User: The target is a thioredoxin domain-containing protein from Burkholderiales: MDKPALAIACLCAGWCRLCNGYTEVLAAVVDEMATQGAALRLRWIDIEDESELVGDYDVETFPTLVVVDAGRRLRFAGPVTPQPEAVQRLLRSLLDDAGGGVAPGATPEALAFAARLCRELGR

The starting binder is an antibody Fv: VH: QITLKESGPTLVKPTQTLTLTCTFSGFSLSTSGVRVSWIRQPPGKALEWLALIFQLGNTFNNPSLKSRLTVTKDTSKNQVVLTMTNMDPVDTATYYCARMTKNRYADYWGQGTLVTVSS VL: DIQMTQSPSSLSTSVGDRVTITCRASQGFFNSVAWYQQKPGKAPKLLIYENYRRQSGVASRFSGSGSGTDFTFTISSLQPEDVATYFCQQSVSIRLTFGQGTKLEIK

In silico complex, binder last:
Amino acid sequence: MDKPALAIACLCAGWCRLCNGYTEVLAAVVDEMATQGAALRLRWIDIEDESELVGDYDVETFPTLVVVDAGRRLRFAGPVTPQPEAVQRLLRSLLDDAGGGVAPGATPEALAFAARLCRELGR
Amino acid sequence: QITLKESGPTLVKPTQTLTLTCTFSGFSLSTSGVRVSWIRQPPGKALEWLALIFQLGNTFNNPSLKSRLTVTKDTSKNQVVLTMTNMDPVDTATYYCARMTKNRYADYWGQGTLVTVSS
Amino acid sequence: DIQMTQSPSSLSTSVGDRVTITCRASQGFFNSVAWYQQKPGKAPKLLIYENYRRQSGVASRFSGSGSGTDFTFTISSLQPEDVATYFCQQSVSIRLTFGQGTKLEIK
């Protein structure tokens, strides 16, 4: 059977110092979970460099995560605190609920971004 | 113009510790999000990733070499240093440093330095 | 770890021919693959990243495609200067892994 799988986009700006620290935190969490068998893909997005991919999705707070699953459903979209325990709990919860639904309260812009993200990652 | 250059000994004896330095020109290691990998290539063989160091100093080592590798950086000298203990003839390779993007591909490579391990 | 199986291991063809090299990832979904060119005695040079994106300054005859576990690198019209070894690399994991390479020669 296919493993539960997540693709995680981290949306930031190149000038954001908080994001620089978070890139190390998130990479370490994702790597550790992958060694335990999780199927995770991490994609860093600079919202200024990749503005066409981001589109109308309003990213006002960094870091912002968008998480999609293998069924191409948007599972999470929003700002996160840059603590390793917080993201670890979030990703574990999403993996354990592989049949879970679309993120509650997702805006049309977040859903459109998630669709573009899935096409980008699947090409 | 961005360049990376590896320096260090080209000949070491078995059991010795190898120390290699990567020196950057054309950009600063203090730049946000900079990441550096060490990658080696035995003669005629595939590339093997050794280690990664992030801008803030966290490191990740290839598990197959785990306790043998140490990577540090000196931002004031714009340098990254690889230390590899207990060298063996199978470690003979060209050693590269490379700038990594946040999405884990190498956009700039040093020219490489061949390290031969023999008695 | 994700193993990258590259084929063919070597290829000999004529100037102007279309060249196709493939890589297969041992597992995963939404895999990300980069392609490098390495000329004899030189460091690798990044050509393609994120499956299909061409690095700045790379000629348009080089392209990448694929998804899931199967990835293809193409040279639309082989030029003499394209003699090299080509490697794929998965960039999904922080623990990078490379294909064994394809040595490209001209008949």

Where does it sit?

Model: It covers the target's helix around T23 to D31, the strand from R41 to W44, and the C-terminal region around E120. Binder residues carry HC or LC for the heavy or light chain, and unprefixed residues are the target's. Numbering is sequential along each chain, without an antibody scheme. All structures and binding effects here are computed predictions, not laboratory measurements.

User: Each step mutates the parent, the best design so far. What does LC V92A do?

Model: LC V92, in CDR-L3, rests against R41. Alanine is predicted to destabilize the complex greatly. The variant has no reliable placement, but the shorter side chain probably gives up useful packing.

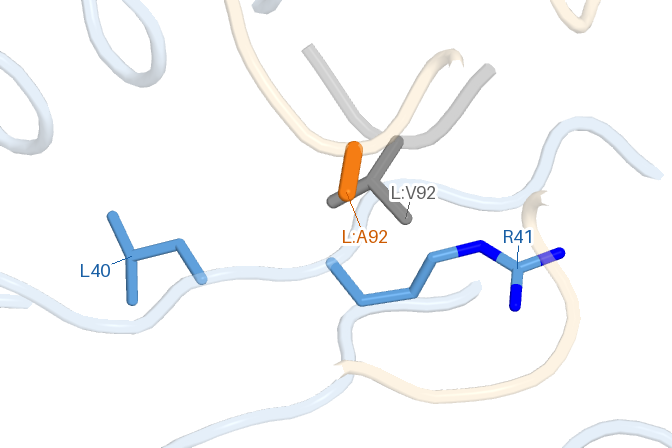
LC V92A is overlaid on the parent's pose near L40 and R41, with the old side chain gray, the new one orange and target residues blue. Dashes in these pictures mark polar contacts in a single prediction; some don't hold up in repeat predictions, and the text doesn't count them.

User: What about LC S32T + LC S91G?

Model: LC S32 in CDR-L1 grazes R41, while LC S91 in CDR-L3 has no lasting target contact. The variant is a far poorer predicted binder. Threonine packs against R41 and hydrogen-bonds to it, but LC Y52 loses its hydrogen bond to E120, and HC R104 no longer lies near R41. The lost bond or a looser loop from glycine may outweigh the gain.

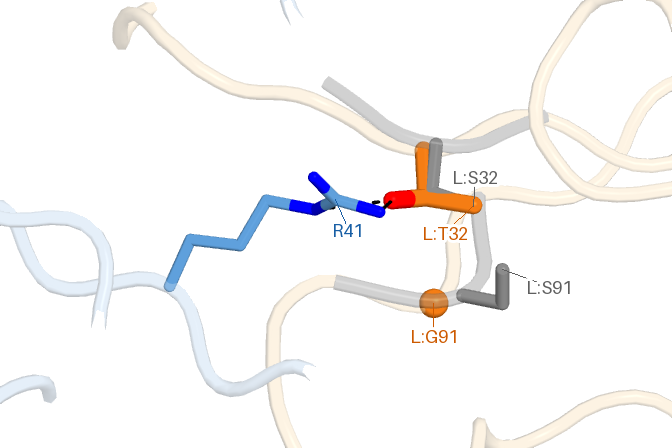
LC S32T + LC S91G is shown with R41.

User: And LC N51A?

Model: LC N51, in CDR-L2, only brushes L121. The mutation is predicted to destabilize the complex severely, and leaves the binding mode uncertain. So faint a contact does not explain the loss; perhaps asparagine helps shape the loop.

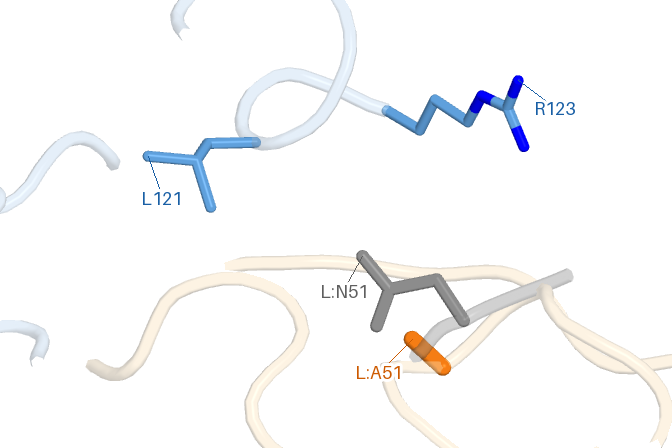
LC N51A appears beside L121 and R123.

User: How does HC N103Y + LC F29I fare?

Model: HC N103 in CDR-H3 lies against R43 and W44 and hydrogen-bonds to the W44 backbone. LC F29 in CDR-L1 covers A5 and A70. This is a much poorer predicted binder, with no dependable pose. Tyrosine may fit badly against the strand, or isoleucine may cover the alanines less well.

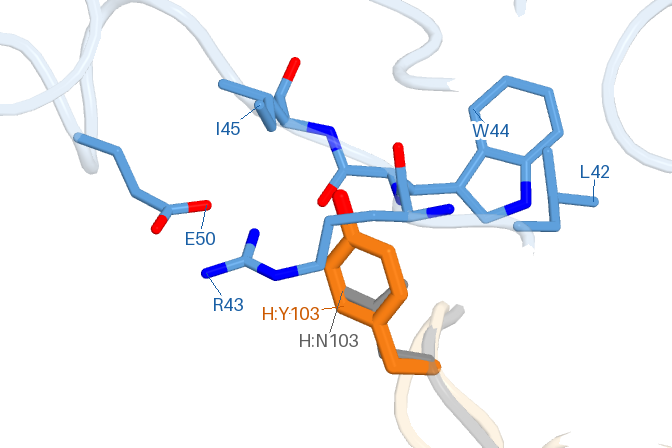
HC N103Y is laid onto the parent's pose by R43 and W44.

User: What happens with HC F54R + HC K102V?

Model: HC F54 in CDR-H2 leans on E24 and A27, and HC K102 in CDR-H3 on T23 and W44. Together the mutations are predicted to destabilize the complex sharply. New contacts are unclear. Losing either the flat ring or lysine's long hydrocarbon stem could cost packing against the helix.

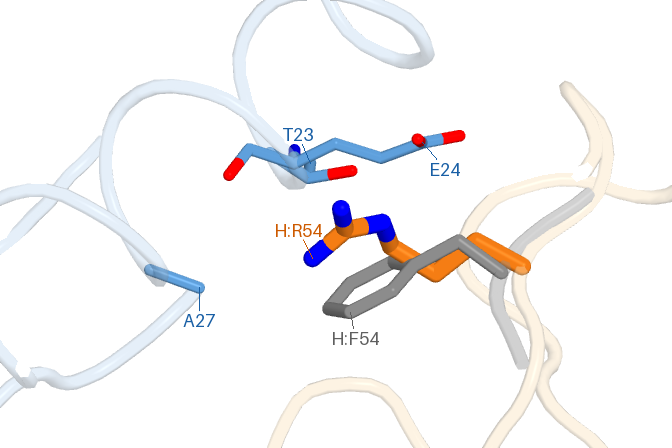
HC F54R is superimposed on the parent's pose near T23, E24 and A27.

User: What does LC Y52E change?

Model: LC Y52 in CDR-L2 hydrogen-bonds to E120 and nestles against E120 and R123. The glutamate variant is a far poorer predicted binder. The new residue finds no steady partner, and HC R104 loses its packing against L42. Likely the ring is missed, and E120 repels the added negative charge.

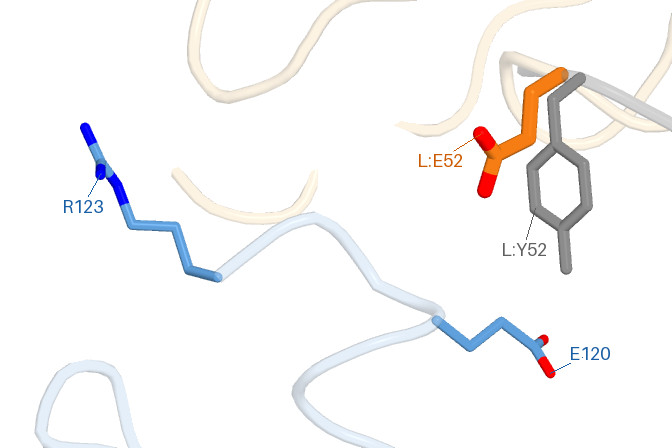
LC Y52E is drawn with E120 and R123.

User: And LC F30E?

Model: LC F30 in CDR-L1 sits among A7, R41 and L121, its backbone hydrogen-bonded to R41. Glutamate is predicted to destabilize the complex greatly, and no trustworthy pose emerges. Burying a charge in this largely nonpolar patch probably costs more than pairing with R41 could repay.

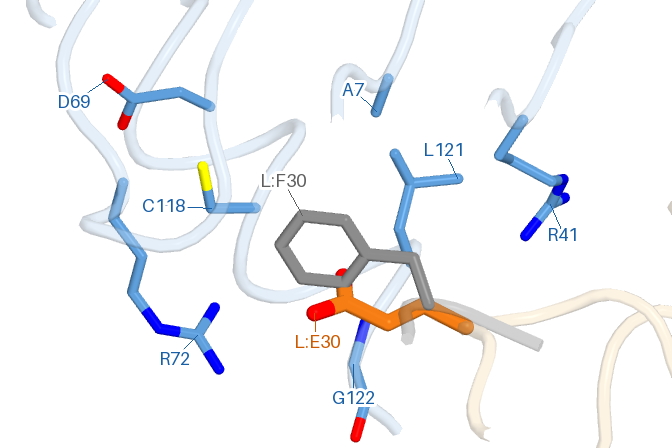
LC F30E is overlaid on the parent's pose among A7, R41 and L121.

User: How about HC F54L + HC N58R?

Model: Both lie in CDR-H2, where HC F54 contacts E24 and A27 and HC N58 hydrogen-bonds to E24. The result is a much poorer predicted binder whose placement is unresolved. Arginine complements E24 in charge but may be too long here, and leucine may not replace the ring. Either could be responsible.

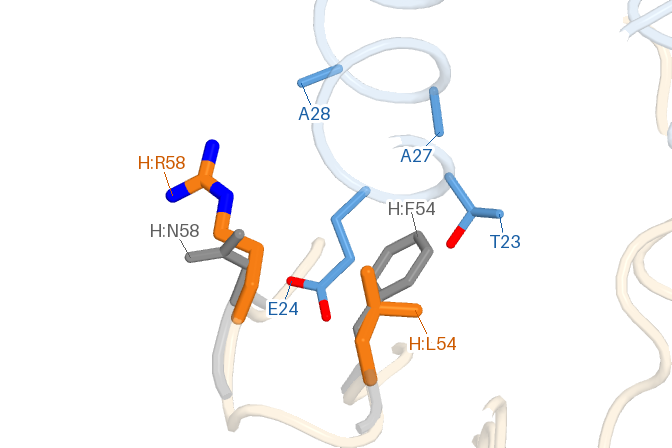
HC F54L + HC N58R is laid onto the parent's pose near E24, A27 and A28.

User: What about HC N58R + LC Y52D?

Model: The old residues hydrogen-bond to separate glutamates, HC N58 to E24 and LC Y52 to E120. This pair is predicted to destabilize the complex strongly. Its contacts cannot be read reliably. Aspartate may be repelled by E120, as suspected for LC Y52E, so the arginine's share remains unknown.

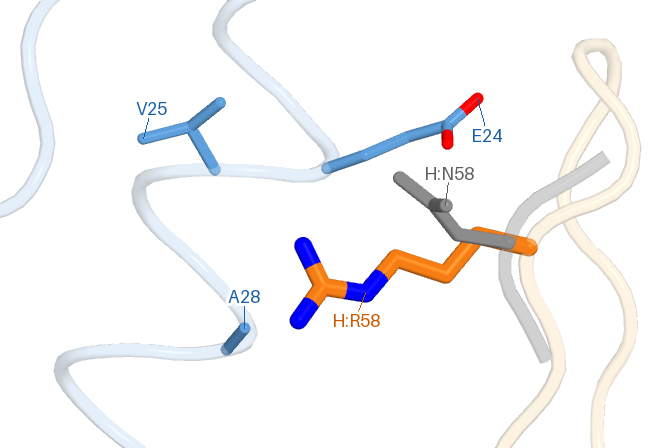
HC N58R appears with E24, V25 and A28.

User: What does LC S32G do?

Model: The serine makes only glancing contact with R41. Removing its side chain gives a far poorer predicted binder. Glycine still skims R41, while HC R104 loses its packing against L42. The effect may be indirect, through a more flexible CDR-L1.

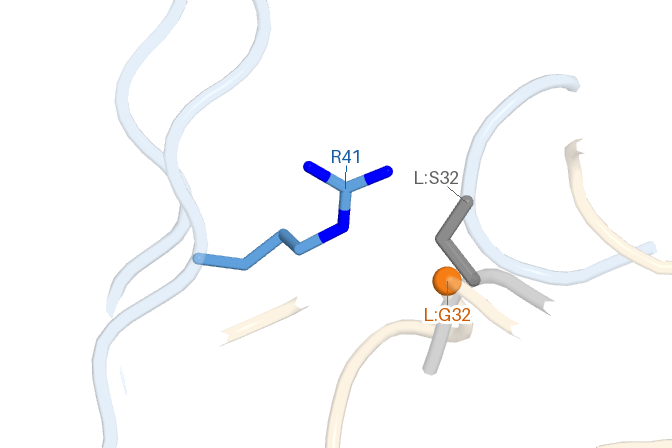
LC S32G is shown next to R41.

User: And HC S32L + HC N103W?

Model: HC S32 in CDR-H1 lightly touches G14 and N20, while HC N103 meets R43 and bonds to the W44 backbone. The combination is predicted to destabilize the complex heavily, with no settled pose. Like tyrosine earlier, tryptophan may crowd the strand, though neither is tried alone.

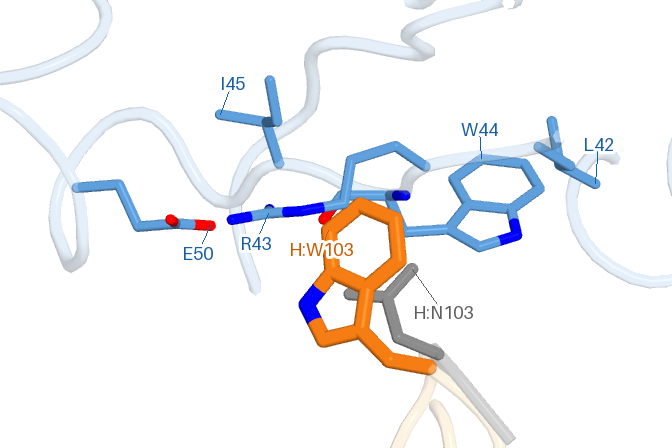
HC N103W is superimposed on the parent's pose by R43 and W44.

User: How does HC F60R fare?

Model: HC F60 in CDR-H2 lies over A28. With arginine, the design is a much poorer predicted binder and cannot be placed with confidence. Alanine's methyl group offers a charge nothing to pair with, so a nonpolar ring probably suits it better.

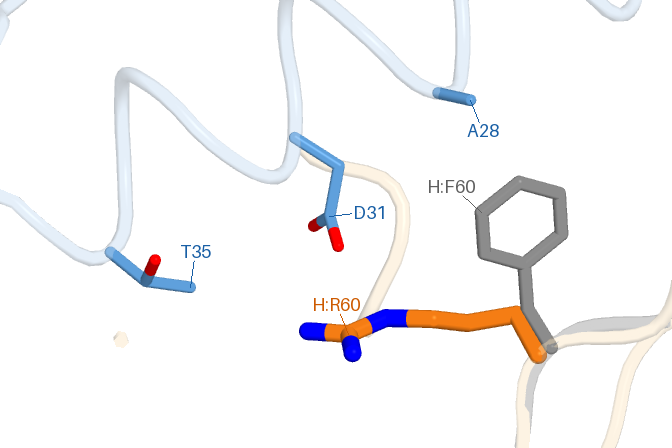
HC F60R is overlaid on the parent's pose near A28, D31 and T35.

User: What happens with LC S32Q + LC Y52S?

Model: LC S32 just reaches R41, and LC Y52 engages E120 and R123. These mutations are predicted to destabilize the complex greatly, so the starting design remains the parent. The new contacts are uncertain. Serine retains a hydroxyl but probably lacks tyrosine's reach, and glutamine may crowd R41.

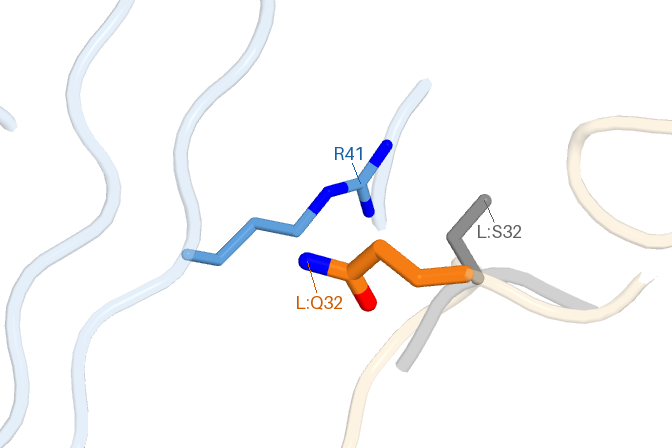
LC S32Q is laid onto the parent's pose beside R41.

User: What about LC R53K + LC V92L?

Model: LC R53 in CDR-L2 forms a salt bridge with E120, close to the like-charged R43, and LC V92 rests against R41. This variant is a better predicted binder and becomes the parent. Lysine, still near R43, keeps the bridge and also packs against E120, while leucine touches both L40 and R41. Fuller nonpolar contact would fit the loss seen with LC V92A, but neither mutation can be credited alone.

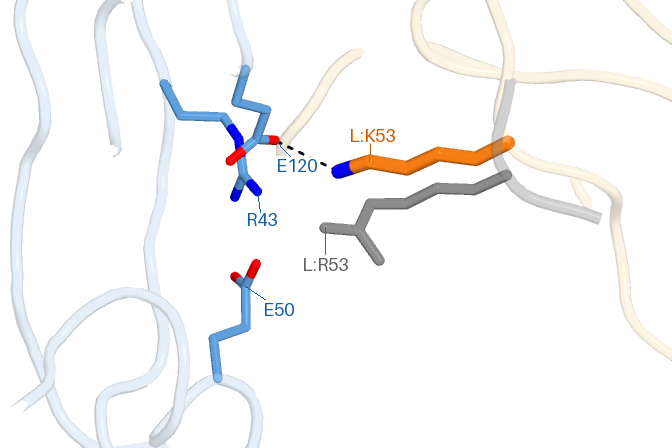
LC R53K is drawn with the target's R43, E50 and E120.

User: And HC R35Y?

Model: HC R35 in CDR-H1 hydrogen-bonds to T23 in the starting design but hardly reaches it in the parent. Tyrosine is predicted to stabilize the complex greatly and is kept. It makes no consistent target contact itself. However, HC T31 now packs against R17, and the backbones of HC T31 and HC Q55 hydrogen-bond to N20 and E24, respectively. Replacing the arginine may let these loops settle closer to the helix.

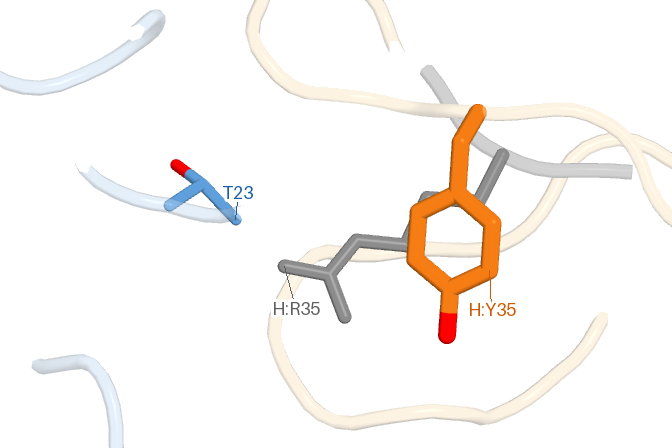
HC R35Y appears with T23.

User: Which design is best overall?

Model: The one carrying HC R35Y + LC R53K + LC V92L is a far better predicted binder than the start, with a confidently modelled interface. Its sequence is: VH: QITLKESGPTLVKPTQTLTLTCTFSGFSLSTSGVYVSWIRQPPGKALEWLALIFQLGNTFNNPSLKSRLTVTKDTSKNQVVLTMTNMDPVDTATYYCARMTKNRYADYWGQGTLVTVSS VL: DIQMTQSPSSLSTSVGDRVTITCRASQGFFNSVAWYQQKPGKAPKLLIYENYKRQSGVASRFSGSGSGTDFTFTISSLQPEDVATYFCQQSLSIRLTFGQGTKLEIK

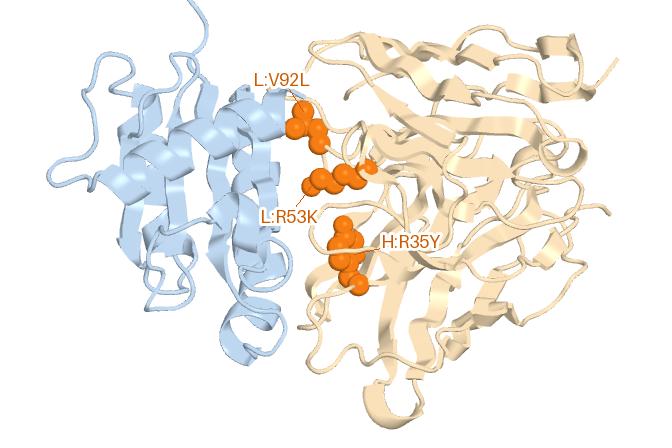
The whole final complex shows the target in pale blue, the binder in pale orange and the mutated side chains as orange spheres.

User: What does this target want from a binder?

Model: The predictions favor aromatic side chains at LC F30 against A7 and L121, HC F60 over A28, and LC Y52 beside E120 and R123. A charged replacement at any of these is enough to weaken predicted binding sharply. They also favor keeping the rings of HC F54 and LC F29, the long HC K102, and the compact hydrogen-bonding HC N58 and HC N103, although that evidence comes only from paired mutations.

Positive charge appears useful where it has a partner: LC K53 bridges to the target's E50 and E120, and LC R95, never varied, to D31. Beside R41, the predictions favor a substantial aliphatic residue at LC 92, with leucine alongside LC K53 doing best. At HC 35 they prefer tyrosine to arginine, apparently for its effect on neighboring contacts. They argue against trimming LC S32 or LC N51, however slight their starting contacts look.